The target is nicotinamide-nucleotide amidohydrolase PncC from Pseudomonadota.

Target sequence: MKALQKLSQKLGEHLNHHNLILTTAESCTGGGVSAAITDIAGSSAWFDRAFITYSNEAKMEMLGVAEPTLVSHGAVSEETVIEMVQGAIKHSSANIGVSISGIAGPGGGSTEKPVGTVCFAWADENSWLKVATYHFDGDRAEVRHQAVEVAMKVLYEELEQRSTYSG

Starting nanobody sequence: QVQLVQSGGGLVQAGGSLRLSCAASVRDFNFYNLGWYRQAPGKQRELVADINFFGSTNYADSGKGRFTISRDNAKNTVYLQMNRLKPEDTAVYYCHAQGVVSGGEEAWGQGTQVTVSS

The two are predicted to dock like this:
């Protein structure tokens, strides 16, 4: 079993244990997170839907990302991914989510946001919010793959921490 | 720089009500978690209520059922409605803001005295 498939399987076990249903909001990863999730048989028990919002218009229409947020901070920003994950949870049956927006390259980077810059937000429907910006090395495929791994690994680590408190 | 300016407060008899207000000088108010804390003489500052960036609220037991936190993102303002006040609620009340993005700024209001007389 590939490392990513093993991670997805472990994540699904934790989601089931905690009675959580996952949603995703993806941009630069193009559905890679949802593909890794759905590679696992039975994932419909813990995964609801993915929103693939590749354009600013899609982010606004599908997830309710505010136009001022996109104007002020850009699509690759912590502010944007916060609104993306909030929208994904709101517009689904899920109670936990992850959002991703970044610059996989080879173009699209700047001095402030070079190629490999990827923003993430993780949230549940209660009070949990985690936000992060990563700077990945590698080509477009490698940046996208690493982003998928981080999105899932951070969820897994959070749920493992919650299991520790239940013991 | 986030600046928080509080208003409301004062002297009220037991059983009365007060509404505290806190206006923020920020561009992206909706990306802040907000809260109200209080500090009585000789005690540590304690949470009263908080409201996160998407409107979810949490209340300390001491005020649950009597206090209501709310936010108006259009006015950059957070409120604490305090009903059925007791002498034990006498304290300096502080509003608090914490930016939710990485490196997000933390700020405290100047404090307002609430005094509840018997």
């Amino acid at each position: 079993m590939k490392a990513l498939q093993k991670l997805s399987q472990k994540l699904g076990e934790h989601l089931n244990h905690h009675n959580l249903i996952l949603t995703t909001a993806e941009s630069c990863t193009g559905g890679g997170v949802s593909a890794a999730i759905t590679d696992i048989a039975g994932s419909s028990a813990w995964f609801d839907r993915a929103f693939i919002t590749y354009s600013n218009e899609a982010k606004m229409e599908m997830l309710g990302v505010a136009e001022p947020t996109l104007v002020s901070h850009g699509a690759v920003s912590e502010e944007t991914v916060i609104e993306m994950v909030q929208g994904a949870i709101k517009h689904s049956s899920a109670n936990i989510g992850v959002s991703i927006s970044g610059i996989a390259g080879p173009g699209g980077g700047s001095t402030e946001k070079p190629v490999g810059t990827v923003c993430f937000a993780w949230a549940d429907e209660n009070s949990w919010l985690k936000v992060a910006t990563y700077h990945f090395d590698g080509d477009r495929a490698e940046v996208r793959h690493q982003a998928v791994e981080v999105a899932m690994k951070v969820l897994y680590e959070e749920l493992e921490q919650r299991s520790t408190y239940s013991g | 720089q986030v600046q928080l300016v509080q208003s409301g407060g004062g002297l009220v008899q037991a059983g009365g009500s007060l509404r505290l207000s806190c206006a923020a000088s920020v561009r992206d108010f909706n990306f802040y978690n907000l809260g109200w804390y209080r500090q009585a003489p000789g005690k540590q500052r304690e949470l009263v209520a908080d409201i996160n960036f998407f409107g979810s609220t949490n209340y300390a037991d001491s005020g649950k059922g009597r206090f209501t936190i709310s936010r108006d993102n259009a006015k950059n303002t957070v409120y604490l409605q305090m009903n059925r006040l007791k002498p034990e609620d006498t304290a300096v009340y502080y509003c608090h803001a914490q930016g939710v993005v990485s490196g997000g700024e933390e700020a405290w209001g100047q404090g307002t005295q609430v005094t509840v007389s018997s």

Every structure here is a computed model, and every statement about stronger or weaker binding is a prediction drawn from those models, not a measurement.

What happens when F54Y adds a hydroxyl to an aromatic side chain in the nanobody's second binding loop, CDR2? (Numbering simply runs along each chain as shown.) In the starting design, the binder's Phe54 rests against the target's Gln86, on a helix. This candidate ranks worse, so Phe54 stays. Tyr54 still meets Gln86 and also reaches the target's Ala123, while the binder's Asp28 now lies near Glu79, an unfavorable pairing of two negative charges. The extra contact does not explain the drop; one possibility is that the polar hydroxyl is costly to bury here.

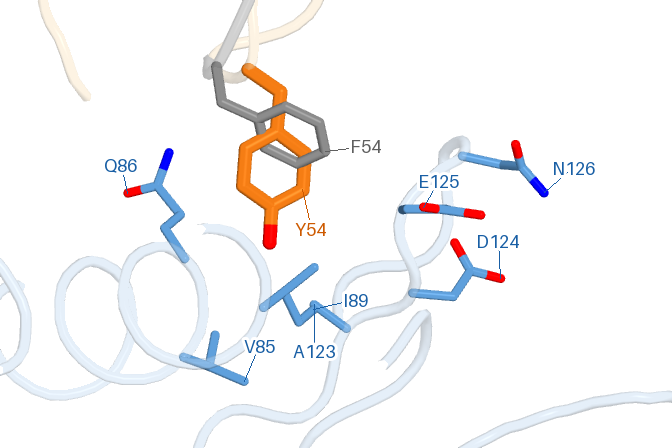
F54Y in close-up, with the old side chain gray, the new one orange and target residues including Gln86, Ala123 and Asn126 blue. Dashes in these pictures mark polar contacts in a single prediction; some don't hold up in repeat predictions, and the text doesn't count them.

Does the same kind of replacement, F31Y, suit CDR1? The binder's Phe31 lies against Glu79, Ile82 and Glu83 on the target's helices. With tyrosine there, the candidate is expected to be a much weaker binder, and the current lead is unchanged. Tyr31 keeps all three contacts and adds hydrogen bonds to Thr69 and Glu83, but the binder's Asp28 loses its hydrogen bond to His73 and sits close to Glu79. The new bonds apparently do not repay what the polar hydroxyl costs at a spot suited to a plain aromatic ring.

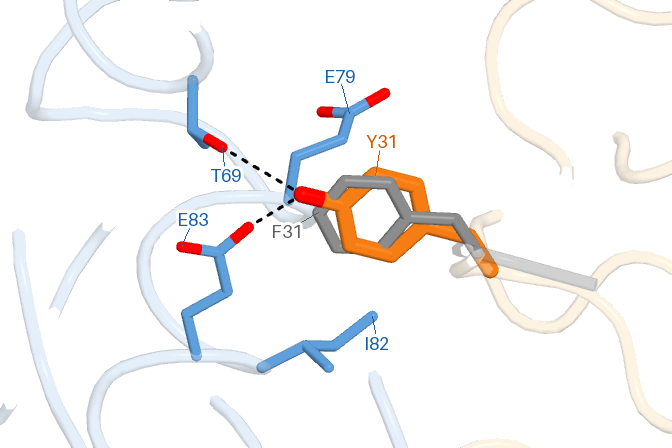
F31Y beside the target's Thr69, Glu79, Ile82 and Glu83.

How much does the charge on Asp28 matter? D28N swaps this CDR1 acid for a neutral side chain of nearly the same size; in the current lead, Asp28 hydrogen-bonds to the target's His73. The candidate ranks worse, and the aspartate is kept. Asn28 makes only slight contact with His73 and Glu79, and the hydrogen bond is gone. Losing the negative charge probably weakens the attraction to the histidine.

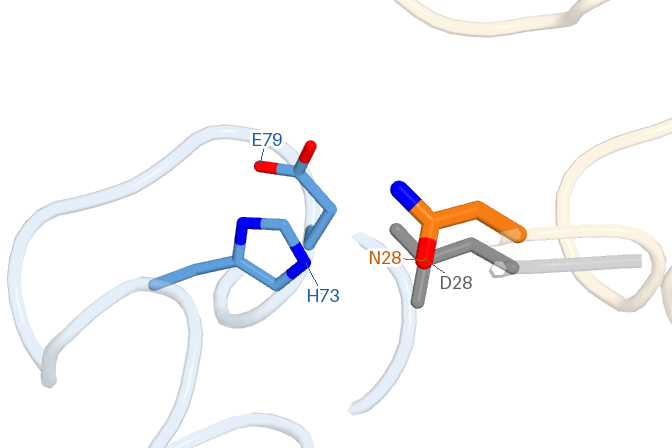
D28N beside the target's His73 and Glu79.

Is a large aromatic ring needed at position 53 in CDR2? F53L tests a smaller, still greasy side chain where the binder's Phe53 touches Ile82, Gln86 and Leu129 of the target. This candidate ranks better and becomes the current lead. Leu53 itself keeps only Leu129, but the neighboring Phe54 now reaches Ile82, even though Asp28 again sits near Glu79. The smaller side chain may leave room for Phe54 to settle against the helix.

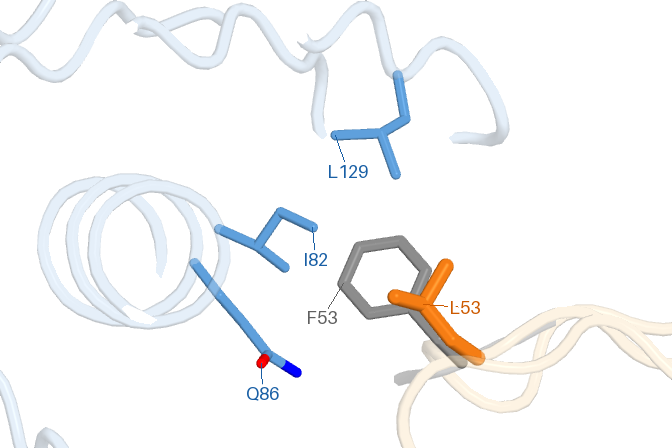
F53L beside the target's Ile82, Gln86 and Leu129.

With Leu53 in place, can its neighbor be leucine as well? The replacement is F54L, at a CDR2 residue that now touches both Ile82 and Gln86. The candidate is expected to be a weaker binder than the current lead, so Phe54 remains. Leu54 holds on to Gln86 but gives up Ile82, which Leu53 picks up instead. A likely reason is that leucine, smaller and without an aromatic ring, fills this site less well.

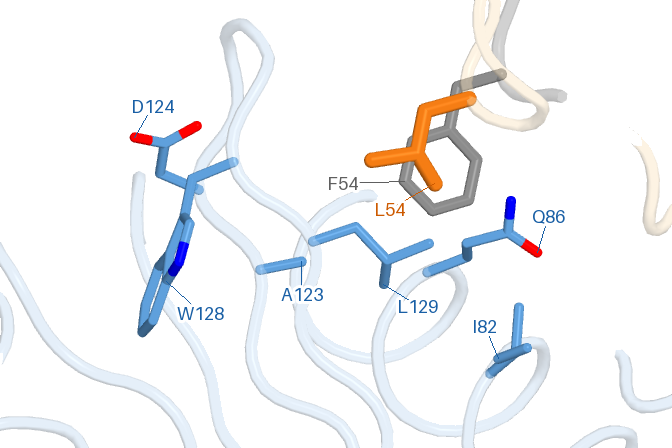
F54L beside target residues including Ile82, Gln86, Trp128 and Leu129.

What does a negative charge do at the far end of CDR2? S56D places one where the binder's Ser56 only grazes Asn126, in a target loop. The candidate ranks far worse, and serine is retained. Asp56 touches Asn126 as lightly as serine did, so the contacts do not account for the size of the fall. Charge may: the target's Asp124 and Glu125 are close by in sequence, and another acid could be repelled.

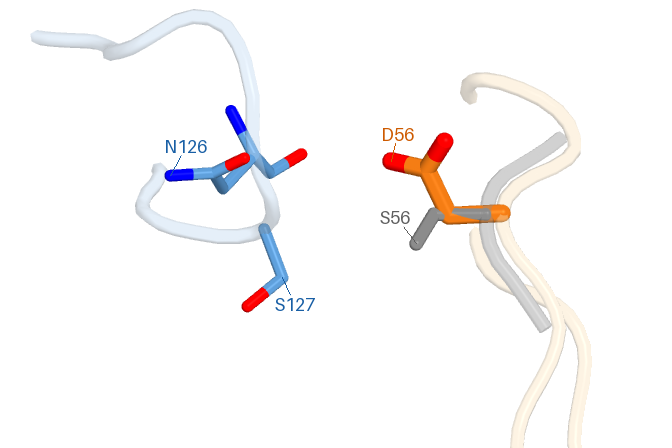
S56D beside the target's Asn126 and Ser127.

Can two modest changes in different loops add anything? N30H/V101I alters CDR1, where the binder's Asn30 lightly touches Glu83, and CDR3, where Val101 lies against Glu78 and Glu79. The candidate ranks about the same, so the current lead is not replaced. His30 makes faint contact with Thr69 and Glu83, and Ile101 keeps both glutamates. Isoleucine is only slightly larger than valine and equally greasy, which fits the small effect, although the pair cannot show what each change does alone.

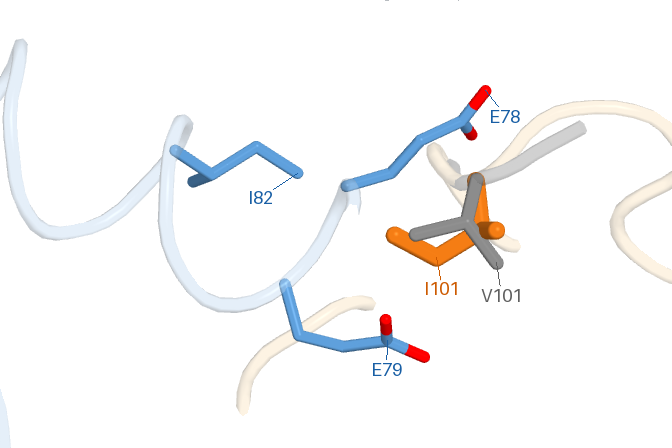
V101I beside the target's Glu78, Glu79 and Ile82.

What if CDR1 loses its aromatic ring while CDR2 gains a positive charge? F31N/S56R replaces Phe31, which rests on Glu79, Ile82 and Glu83, and Ser56, which grazes Asn126. It ranks far worse, leaving the current lead in place. The model gives no reliable placement for this candidate, so no new contacts can be read from it. Small, polar asparagine is a poor substitute for a greasy ring, which may contribute, but the two effects cannot be separated.

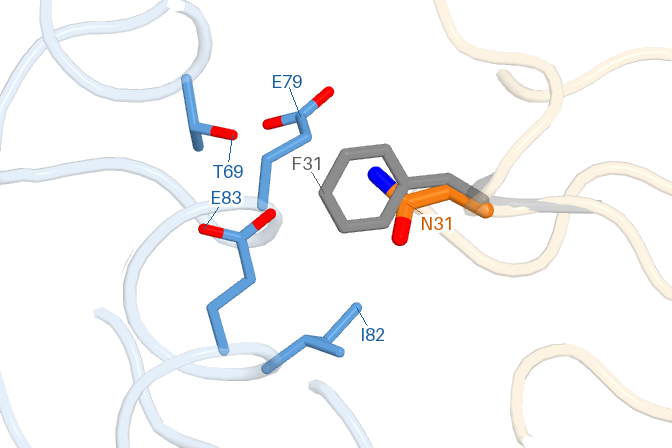
F31N laid onto the earlier design's pose, beside the target's Thr69, Glu79, Ile82 and Glu83.

Does arginine at 56 fare differently beside a tyrosine at 31? F31Y/S56R changes the same two binder residues, with the same starting contacts: Glu79, Ile82 and Glu83 for Phe31, and a light touch on Asn126 for Ser56. The candidate is expected to be a weaker binder, and neither replacement is carried forward. Tyr31 bonds to Thr69 and Glu83, while Arg56 hydrogen-bonds to the backbone of Glu125 and lies against Glu125 and Asn126. Leu53 also gains Ile82, but Asp28 loses its bond to His73. The added polar contacts evidently do not make up for the costs, and Tyr31, unfavorable alone in the starting design, is a plausible part of them.

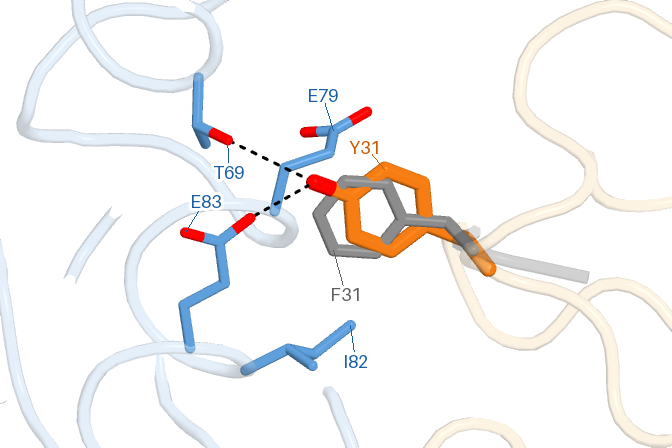
F31Y, from the F31Y/S56R candidate, beside the target's Thr69, Glu79, Ile82 and Glu83.

Could changing both aromatic residues together work? F31Y/F54L acts on Phe31, with its Glu79, Ile82 and Glu83 contacts, and on Phe54, which touches Ile82 and Gln86. The candidate ranks far worse than the current lead, which keeps both phenylalanines. Tyr31 again bonds to Thr69 and Glu83, Leu54 retains only Gln86, and the binder's Asn52 gains a hydrogen bond to the backbone of Ser127. Each replacement is also unfavorable alone, so their costs may combine here.

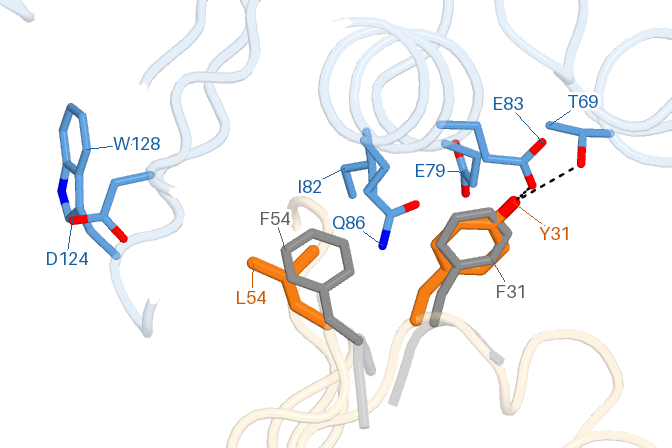
F31Y and F54L beside target residues including Thr69, Ile82, Glu83 and Gln86.

How does the site take a charge at position 53? R27K/L53E combines a conservative CDR1 change, at an arginine with no lasting contact to the target, with a glutamate in place of Leu53, which rests on Leu129. The result ranks far worse, and both original residues stay. The placement is too uncertain to read contacts from. A charged side chain facing greasy Leu129 is a likely problem, though R27K may also contribute.

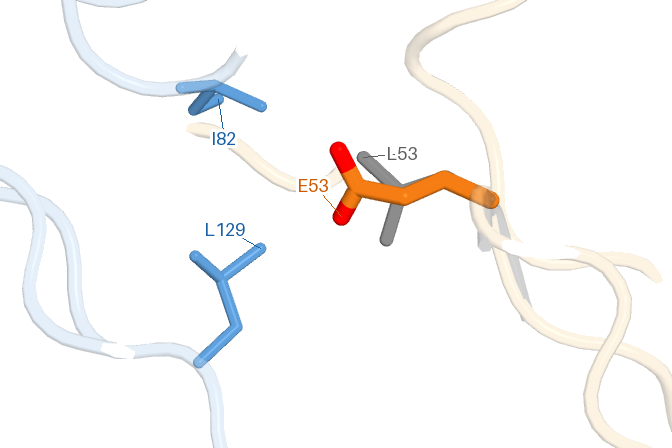
L53E laid onto the earlier design's pose, beside the target's Ile82 and Leu129.

Is there room for a large aromatic residue in CDR3? R27K/V101Y puts tyrosine where the binder's Val101 touches Glu78 and Glu79, and again swaps Arg27, which has no lasting target contact. This candidate is expected to be a far weaker binder, so the current lead stands. Its modeled placement is also unreliable. Tyrosine's bulk may not fit where compact valine does, but with R27K present the cause remains open.

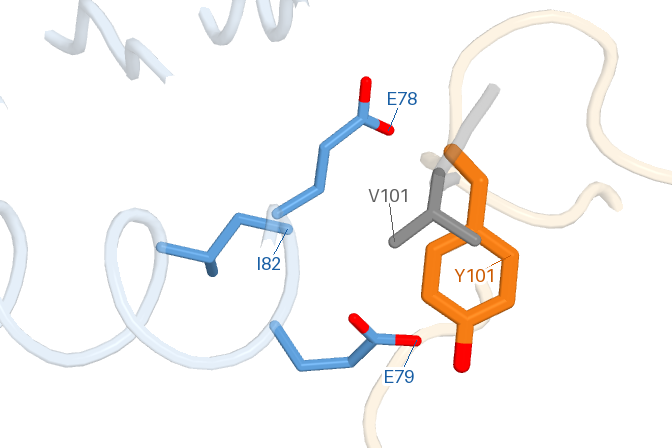
V101Y beside the target's Glu78, Glu79 and Ile82.

What do two small extensions of polar side chains do? N30Q/S102T lengthens Asn30, which lightly touches Glu83 from CDR1, and adds a methyl group to Ser102 in CDR3, which hydrogen-bonds to Glu78 through both its backbone and its side chain. The candidate ranks better and becomes the current lead. Thr102 keeps both bonds, while Gln30 has no lasting contact. The listed contacts therefore do not explain the gain, nor do they show which replacement is responsible.

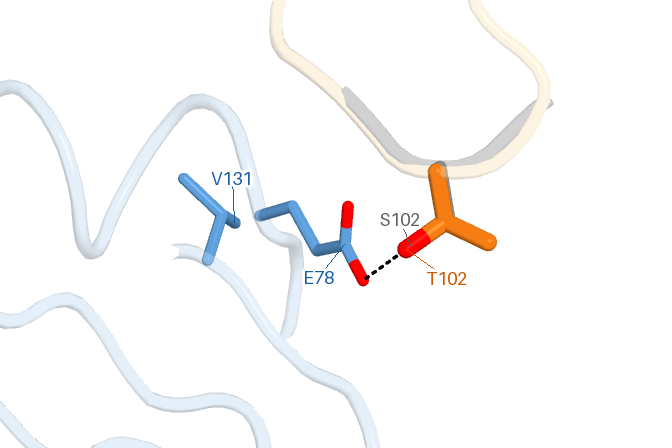
S102T beside the target's Glu78 and Val131.

Would a greasy but non-aromatic side chain serve at position 31? F31L tests this against Phe31's contacts with Glu79, Ile82 and Glu83. The candidate ranks far worse, and phenylalanine is kept. Leu31 still meets Glu79 and Ile82 but not Glu83, and Phe54 loses its contact with Ile82. Greasiness alone seems insufficient; the size and flat shape of the aromatic ring probably matter too.

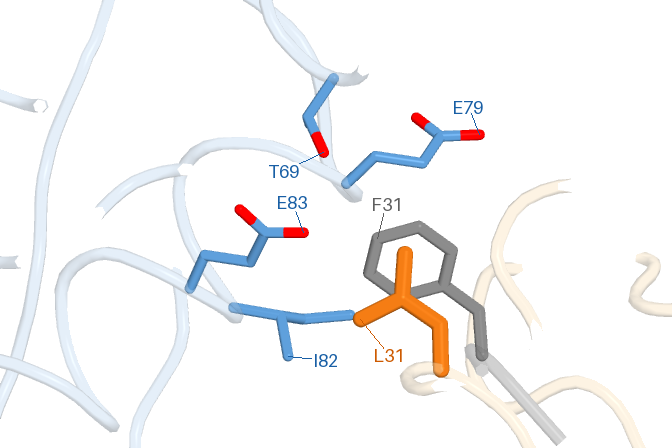
F31L beside the target's Thr69, Glu79, Ile82 and Glu83.

Does F54Y behave differently now that its surroundings have changed? In the current lead, Phe54 touches Ile82, Gln86, Ala123 and Leu129, far more than in the starting design. The candidate still ranks worse, so the replacement is not adopted. Tyr54 keeps only Gln86. Its polar hydroxyl is probably a poor match for the greasy surroundings that phenylalanine occupies.

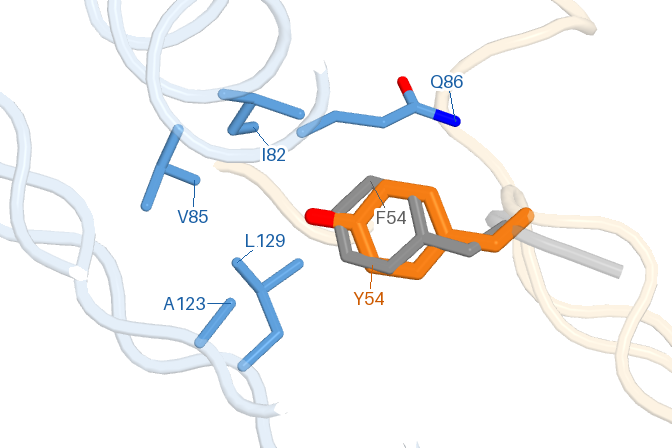
F54Y beside the target's Ile82, Val85, Gln86, Ala123 and Leu129.

Which design stands at the end? It is the one carrying N30Q, F53L and S102T, and it ranks far better than the starting nanobody.

Final sequence: QVQLVQSGGGLVQAGGSLRLSCAASVRDFQFYNLGWYRQAPGKQRELVADINLFGSTNYADSGKGRFTISRDNAKNTVYLQMNRLKPEDTAVYYCHAQGVVTGGEEAWGQGTQVTVSS

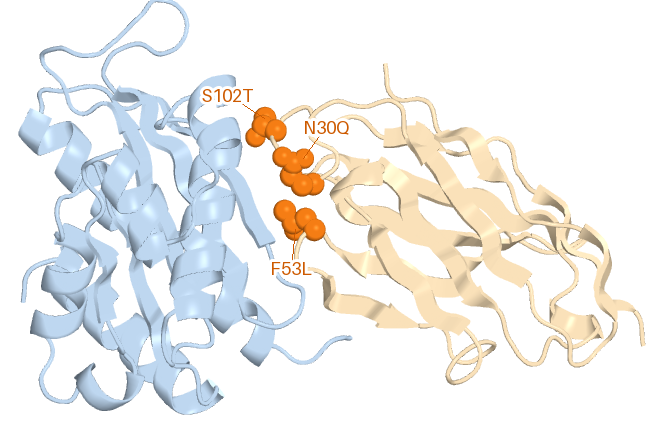
The whole final complex, with the target pale blue, the binder pale orange and the side chains that differ from the start shown as orange spheres.

What, then, does this target want from a binder? The predictions favor a greasy center flanked by well-placed polar groups. Position 31 needs phenylalanine: tyrosine and leucine each rank far worse alone, and asparagine does so alongside S56R. Position 54 also favors phenylalanine, since tyrosine and leucine both rank worse. At 53, compact leucine ranks better than phenylalanine, and the one candidate with a charge there does badly, though R27K accompanies it.

Around that center, Asp28 is favored over asparagine, consistent with its bond to His73. Position 102 should keep its hydrogen bonds to Glu78; threonine does so, but its benefit cannot be separated from that of Gln30. Position 101 suits a small greasy residue, with isoleucine looking tolerable and tyrosine doubtful, each judged only in a pair. At 56, small, neutral serine is the safest choice: aspartate ranks far worse, and arginine is untested without a change at 31. The main things to avoid are extra negative charge near the target's acidic residues, hydroxyls added to the two key aromatic rings, and the assumption that more hydrogen bonds must mean a stronger predicted binder.